Biochemist: How does the starting nanobody sit on its target, a thioredoxin family protein from Leptospira?

The target sequence: MEIQLVYETTCPNKETTKRLIENILLTHGILTDIIEIDKDDPNAPNFAKNLSSPTILIDGKDIEEGTEGPGGNSCRLYKNESGKLSGIPPRHLLENAILEANRKIH

The starting binder: QVQLQESGGGLVQPGGSLRLSCAASGSTFRIYQMGWYRQVPGKERELVATIKINGRTDFADSARGRFTISRGNAKNTVYLQMNNLKPEDTAVYYCWSLSDDPDSEVTWGQGTQVTVSS

Structural biologist: Every structure and outcome here is computed, and none is measured. Numbering runs sequentially along each chain, without an antibody scheme, and residues are the binder's unless assigned to the target.

In CDR1, Tyr32 lies against target Thr10, Pro12 and Cys75. In CDR2, Lys52 and Arg56 form salt bridges with target Glu8, while Asp58 rests on the target loop spanning Pro70 to Cys75. CDR3 makes backbone hydrogen bonds along target Leu85 to Gly87, and Trp96 and Val106 cover target Leu77. Each new design is built on and compared with the best so far, the parent.

Biochemist: Should I expect D103Q to leave binding intact, or change it?

Structural biologist: Leave it intact, by prediction, so the parent stays. Aspartate and glutamine both hydrogen-bond to target Ser86 through their backbone, which suggests that charge matters little at this CDR3 position.

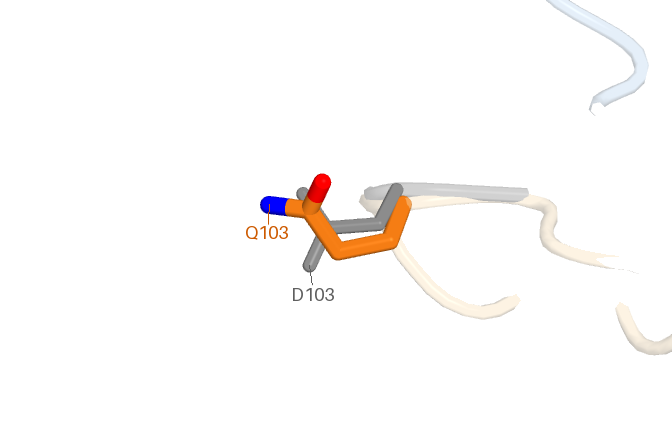
D103Q, with the old side chain gray and the new one orange; target residues, blue in close-ups, are too distant to appear here. Throughout, dashed lines are the polar contacts of just the one model drawn; the text goes by what most predictions agree on, which may be fewer bonds.

Biochemist: What is your best estimate: does Y32F strengthen, weaken or preserve binding?

Structural biologist: Preserves it, by this estimate, and the parent is unchanged. Removing the hydroxyl costs hydrogen bonds to target Glu8 and Thr10, but the ring still meets target Thr10, Pro12 and Cys75. The ring seems to be the useful part.

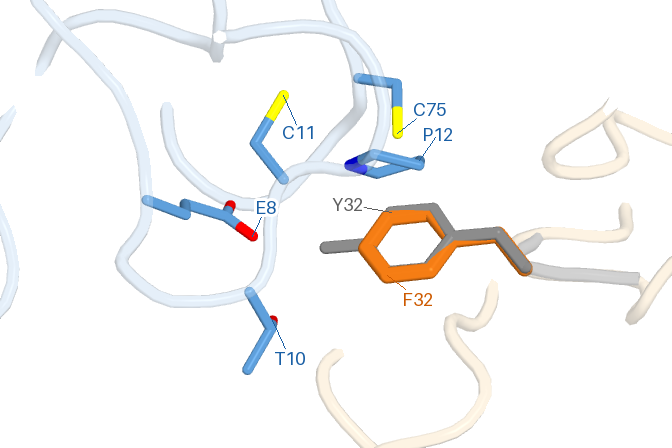
Y32F beside target Glu8, Thr10, Pro12 and Cys75.

Biochemist: Would Y32L/D58H be a step backward?

Structural biologist: Yes, predicted binding worsens greatly. The binder can no longer be placed reliably, so the new contacts are unknown. Leucine lacks the flat ring that lies on target Pro12, and histidine replaces an acid beside target Gly71 and Asn73. Either could be responsible.

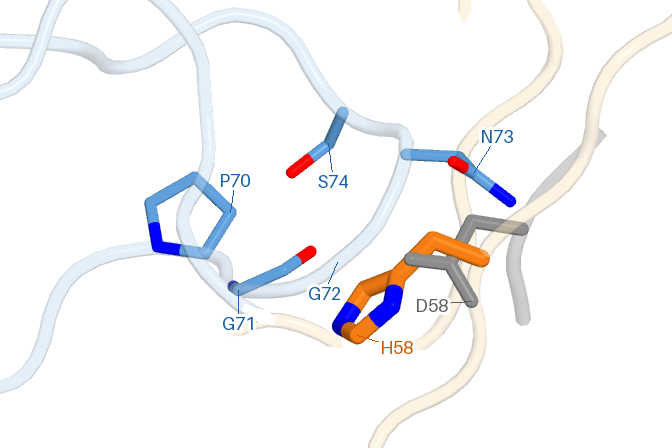
D58H beside the target loop from Pro70 to Ser74.

Biochemist: Is Y32F/N54H better, worse or the same as the parent?

Structural biologist: The same, as modelled, so it is not kept. Phe32 holds on to target Pro12 and Cys75, while His54 in CDR2 settles against target Thr10, which Asn54 only grazes. Lys52 loses its packing with target Ser74. These small gains and losses may cancel.

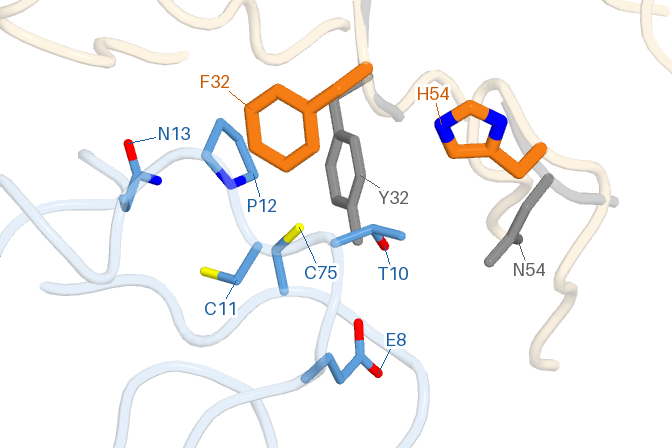
Y32F/N54H with target Glu8, Thr10, Pro12 and Cys75.

Biochemist: With T50S/N54L, is binding tightened or loosened?

Structural biologist: Loosened, by the look of the prediction. Before and after, CDR2 positions 50 and 54 only brush target Ser74 and Thr10, respectively. Tyr32 loses its hydrogen bond to target Thr10, but Y32F loses that harmlessly, so the contacts do not explain the decline.

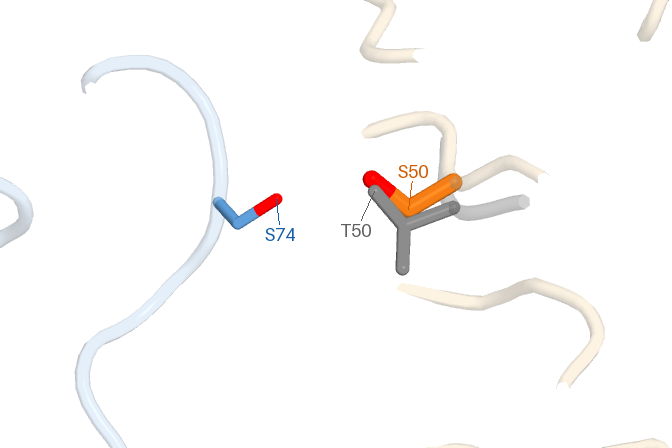
T50S near target Ser74.

Biochemist: Can you tell me whether T50L/V106I damages the interface?

Structural biologist: Yes, binding is expected to suffer badly, and no dependable arrangement of the complex emerges. In the parent, Val106 fits against target Leu77 and Leu85 and pairs with the latter's backbone. Both changes add bulk, so crowding is plausible, though I cannot say at which site.

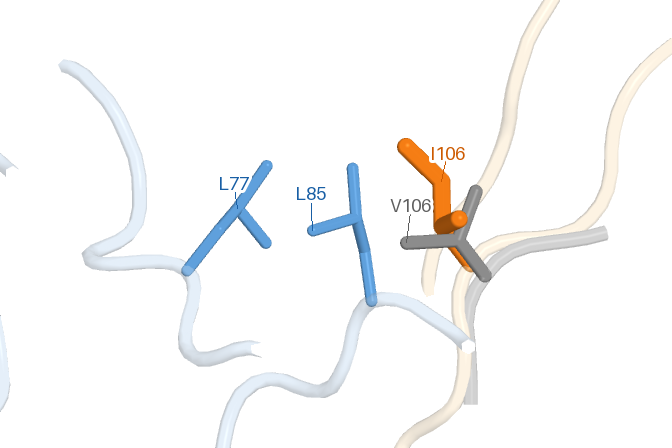
V106I with target Leu77 and Leu85.

Biochemist: Should I expect Q33E/D58E to alter binding or leave it intact?

Structural biologist: Alter it, for the better in the prediction, and this design becomes the parent. Glu33 in CDR1 keeps glutamine's packing and hydrogen bond with target Cys75. Glu58, one carbon longer than aspartate, reaches target Ser74 as well as Gly71 and Asn73. Lys52 gains packing against target Glu8, though Arg56 now sits near the like charge of target Lys39. The extra reach may help, but the two changes arrive together.

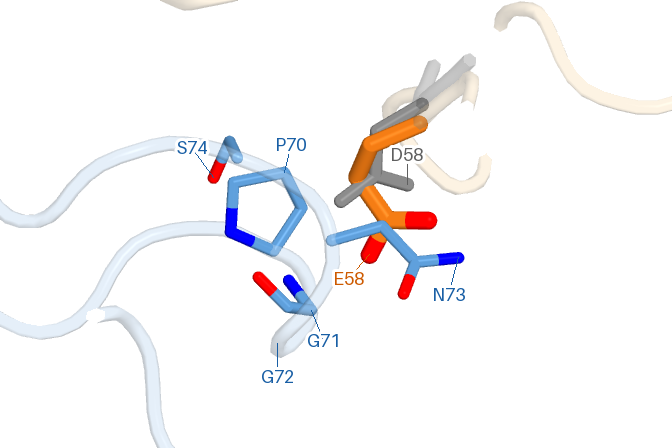
D58E with target Gly71, Asn73 and Ser74.

Biochemist: Would you estimate that Y32D/D100W strengthens, weakens or preserves binding?

Structural biologist: Weakens, by the computed estimate. Of tyrosine's partners, Asp32 keeps only target Pro12, while Trp100 in CDR3 touches that proline just as Asp100 does. A short acid probably makes a poor substitute for the ring, especially near the target's acidic Glu8, although the tryptophan may share the blame.

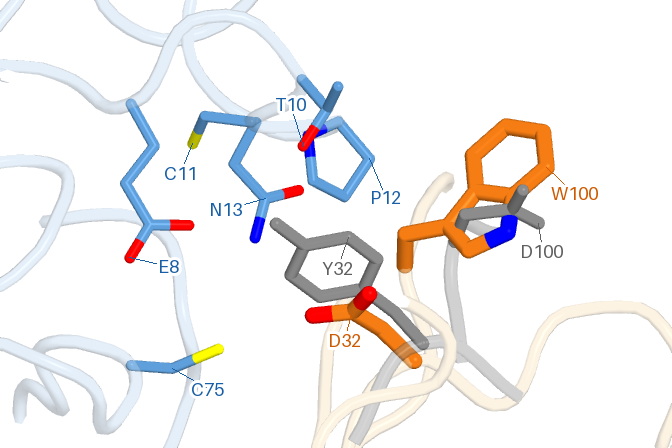
Y32D/D100W with target Glu8, Thr10, Pro12 and Cys75.

Biochemist: Would K52H/E58Y set this binder back?

Structural biologist: Yes, modelled binding falls a long way. His52, shorter and mostly uncharged, offers target Glu8 a hydrogen bond in place of lysine's salt bridge. Tyr58 engages target Pro70 instead of Gly71, Asn73 and Ser74, and positions 52 and 57 lose their hydrogen bonds to target Asn73. CDR2 appears to give up much of its hold.

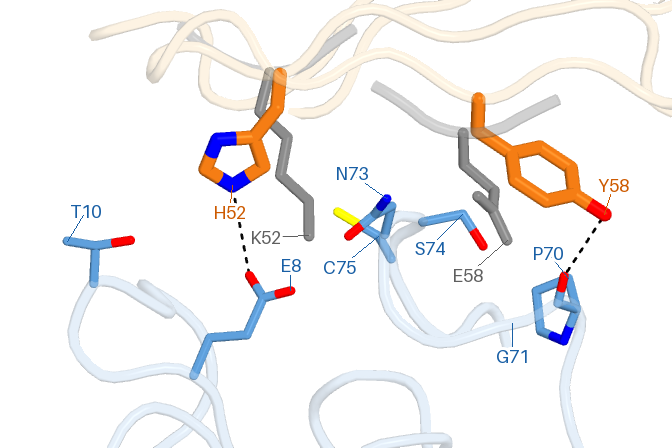
K52H/E58Y with target Glu8, Pro70, Asn73 and Ser74.

Biochemist: How does F59W/S104T compare with the parent: better, worse or the same?

Structural biologist: Worse, as predicted. Phe59 in CDR2 skims target Pro70, whereas Trp59 finds no lasting partner. In CDR3, Thr104 gains a hydrogen bond to target Ser86 but loses serine's bond to target Asn13 and its contact with target Ile88. Neighbouring Asp103 also lets go of target Ser86. The branched threonine may shift this loop, but its effect is not isolated.

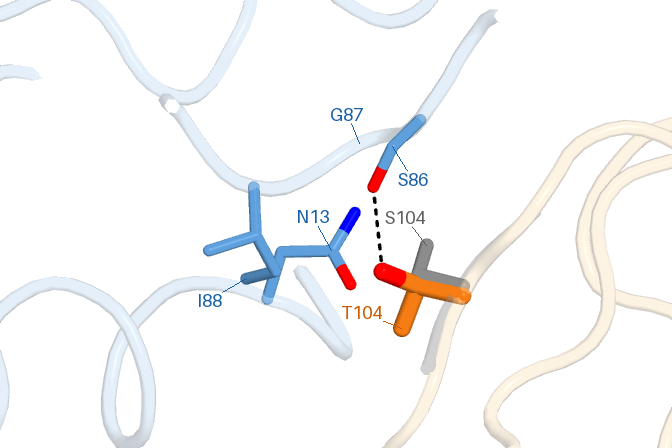
S104T with target Asn13, Ser86, Gly87 and Ile88.

Biochemist: Does E58D/S104N tighten or loosen binding?

Structural biologist: Loosens it considerably, in the prediction. Asp58 still meets the same target loop, and Asn104 keeps most of serine's contacts. Elsewhere, Thr57 loses its bond to target Asn73, Lys52 its packing with target Glu8, and Leu98 its contact with target Leu77. These scattered losses only partly explain so large a drop.

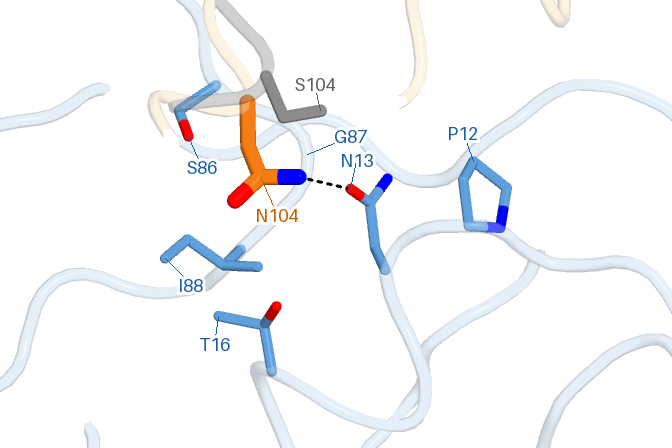
S104N with target Asn13, Ser86, Gly87 and Ile88.

Biochemist: Does E58K/F59S damage the interface?

Structural biologist: Yes, predicted binding suffers severely. Lys58 hydrogen-bonds to the backbone of target Pro70 and Gly71 but no longer lies against target Asn73, and Ser59 has no stable contact with the target. Reversing the charge in a loop already carrying Lys52 and Arg56 may be unfavorable, or losing Phe59 may unsettle the binder itself.

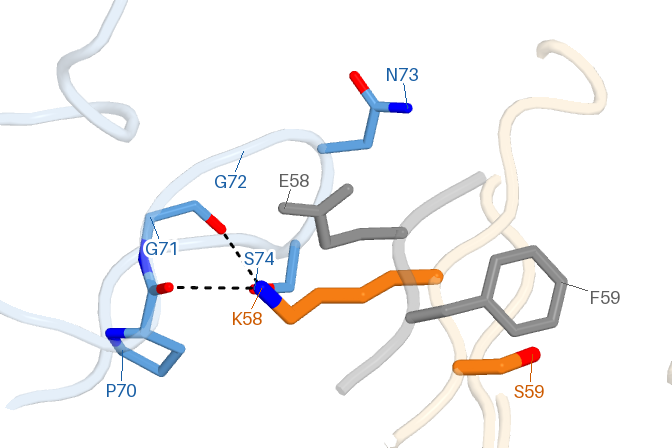
E58K/F59S beside the target loop from Pro70 to Ser74.

Biochemist: Should I expect binding to stay intact with D103G, or to change?

Structural biologist: Expect a change for the better, and this design is the new parent. Gly103 keeps the backbone bond to target Ser86 and adds one to target Asn13. Glu105 gains contact with target Lys84, although Ser104 gives up bonds to target Asn13 and Gly87. Since removing the charge with glutamine makes little difference, glycine's backbone freedom is the likelier explanation.

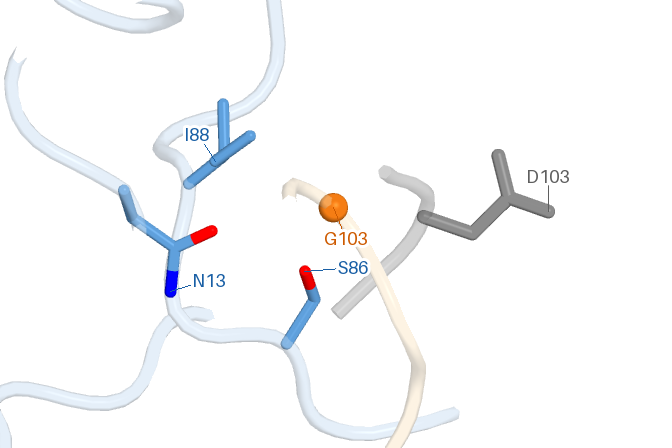
D103G with target Asn13, Ser86 and Ile88.

Biochemist: What is your estimate for K52V/T57A: stronger, weaker or preserved binding?

Structural biologist: Weaker, by this prediction. Val52 hardly reaches target Glu8 and Asn73, so lysine's salt bridge and hydrogen bond disappear. Ala57 retains threonine's backbone bond to target Asn73. That points toward the missing long, positive side chain at 52, without proving it.

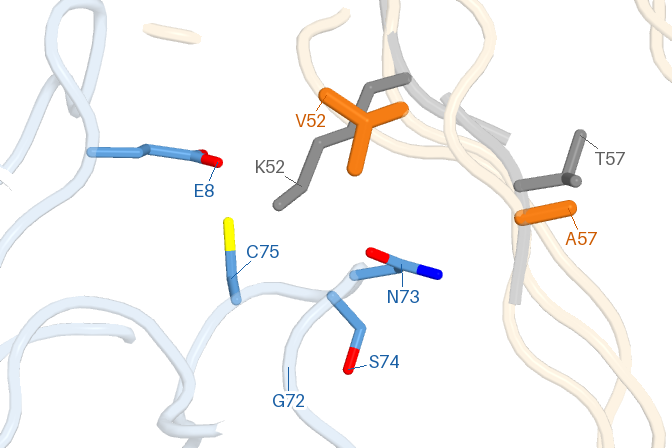
K52V/T57A with target Glu8, Asn73 and Ser74.

Biochemist: Would T57Q be a step backward?

Structural biologist: No, the prediction is more like standing still, and the parent keeps Thr57. Glutamine makes the same hydrogen bond to target Asn73. That bond comes from the binder's backbone, which probably explains why it survives with threonine, alanine or glutamine.

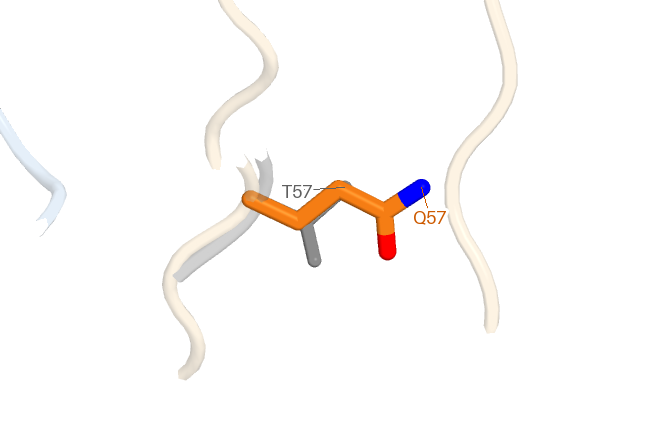
T57Q, with no target residue near enough to be drawn.

Biochemist: On the parent carrying Gly103, is E58D/S104N better, worse or the same?

Structural biologist: Worse, as computed. Asn104 loses serine's backbone bond to target Ser86 and is left only skimming target Ser86 and Gly87. Asp58 keeps its packing and even bonds to the backbone of target Asn73 and Ser74. Position 104 looks more suspect here, but the pair is never separated.

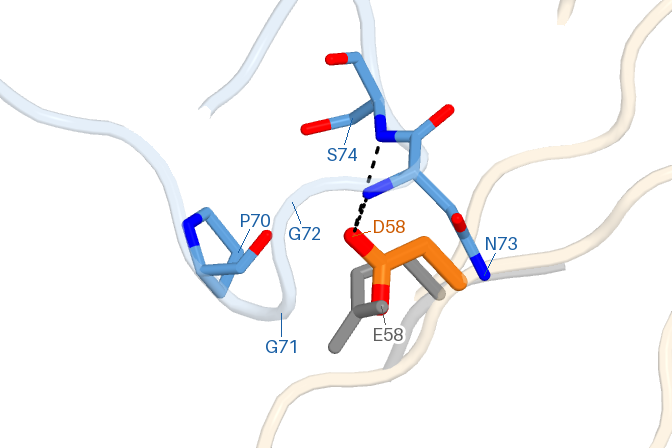
E58D with target Gly71, Asn73 and Ser74.

Biochemist: With Y32D/G103L, is binding tightened or loosened?

Structural biologist: Greatly loosened, as modelled. Asp32 again keeps only target Pro12, and Leu103 loses glycine's bond to target Asn13. Ser104 recovers its earlier contacts while Glu105 leaves target Lys84. The design seems to lose both the aromatic packing and the CDR3 arrangement that glycine allows.

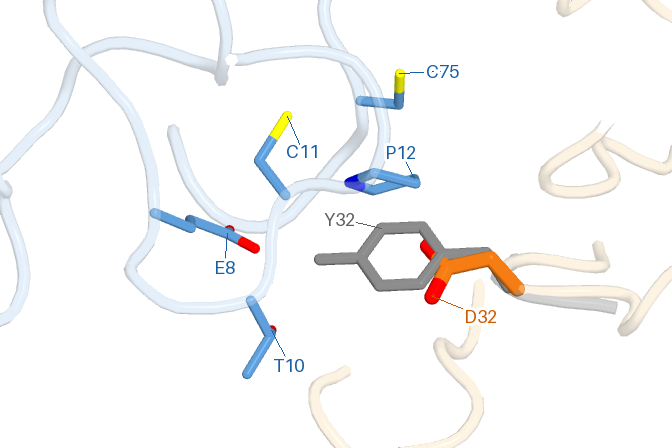
Y32D with target Glu8, Thr10, Pro12 and Cys75.

Biochemist: Can you say whether R30I/W96I damages the interface?

Structural biologist: No, binding is predicted to benefit, and both changes are kept. Position 30 in CDR1 makes no lasting target contact as either residue. Ile96 in CDR3 gives up tryptophan's contact with target Leu77, while Thr50 now rests against target Ser74. The binder may settle differently, but the contacts do not really explain the gain.

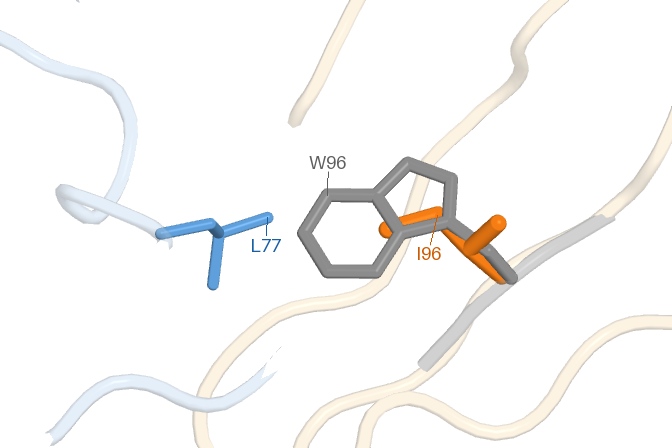
W96I near target Leu77.

Biochemist: Which design is best overall?

Structural biologist: The one carrying R30I/Q33E/D58E/W96I/D103G. It is predicted to bind far better than the start, with a confidently modelled interface.

Its sequence: QVQLQESGGGLVQPGGSLRLSCAASGSTFIIYEMGWYRQVPGKERELVATIKINGRTEFADSARGRFTISRGNAKNTVYLQMNNLKPEDTAVYYCISLSDDPGSEVTWGQGTQVTVSS

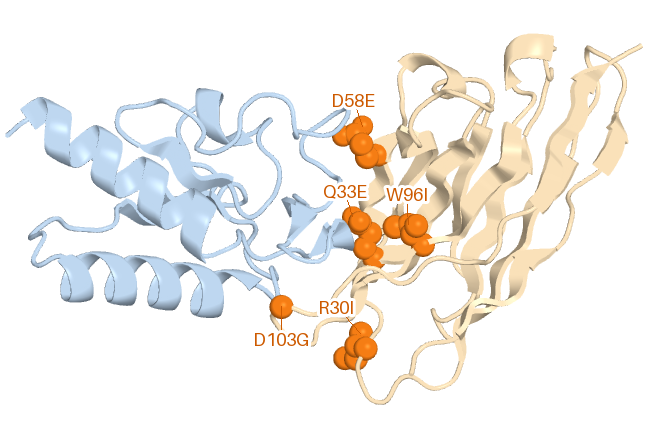
The whole final complex, with the target pale blue, the binder pale orange and side chains that differ from the start as orange spheres.

Biochemist: What does this target want from a binder?

Structural biologist: The predictions favor an aromatic ring at binder position 32, either tyrosine or phenylalanine, against target Pro12 and Cys75. They favor a long, positive Lys52 facing target Glu8. Arg56 also pairs with target Glu8 and Asp40, though it is never varied. Glutamates at 33 and 58, supported only as a pair, suit the target loop from Pro70 to Cys75.

In CDR3, they favor glycine at 103 and a small serine at 104, both bonding through their backbones, with Val106 against target Leu77 and Leu85. Isoleucines at 30 and 96 help as a pair without steadily touching the target, and position 57 tolerates glutamine.

They disfavor designs that remove the ring at 32, shorten and neutralize 52, put an aromatic or positive residue at 58, or enlarge 104. Designs altering Thr50, Phe59 or Val106 also fare worse. All of these warnings come from paired changes, so the blame on any single residue remains an inference.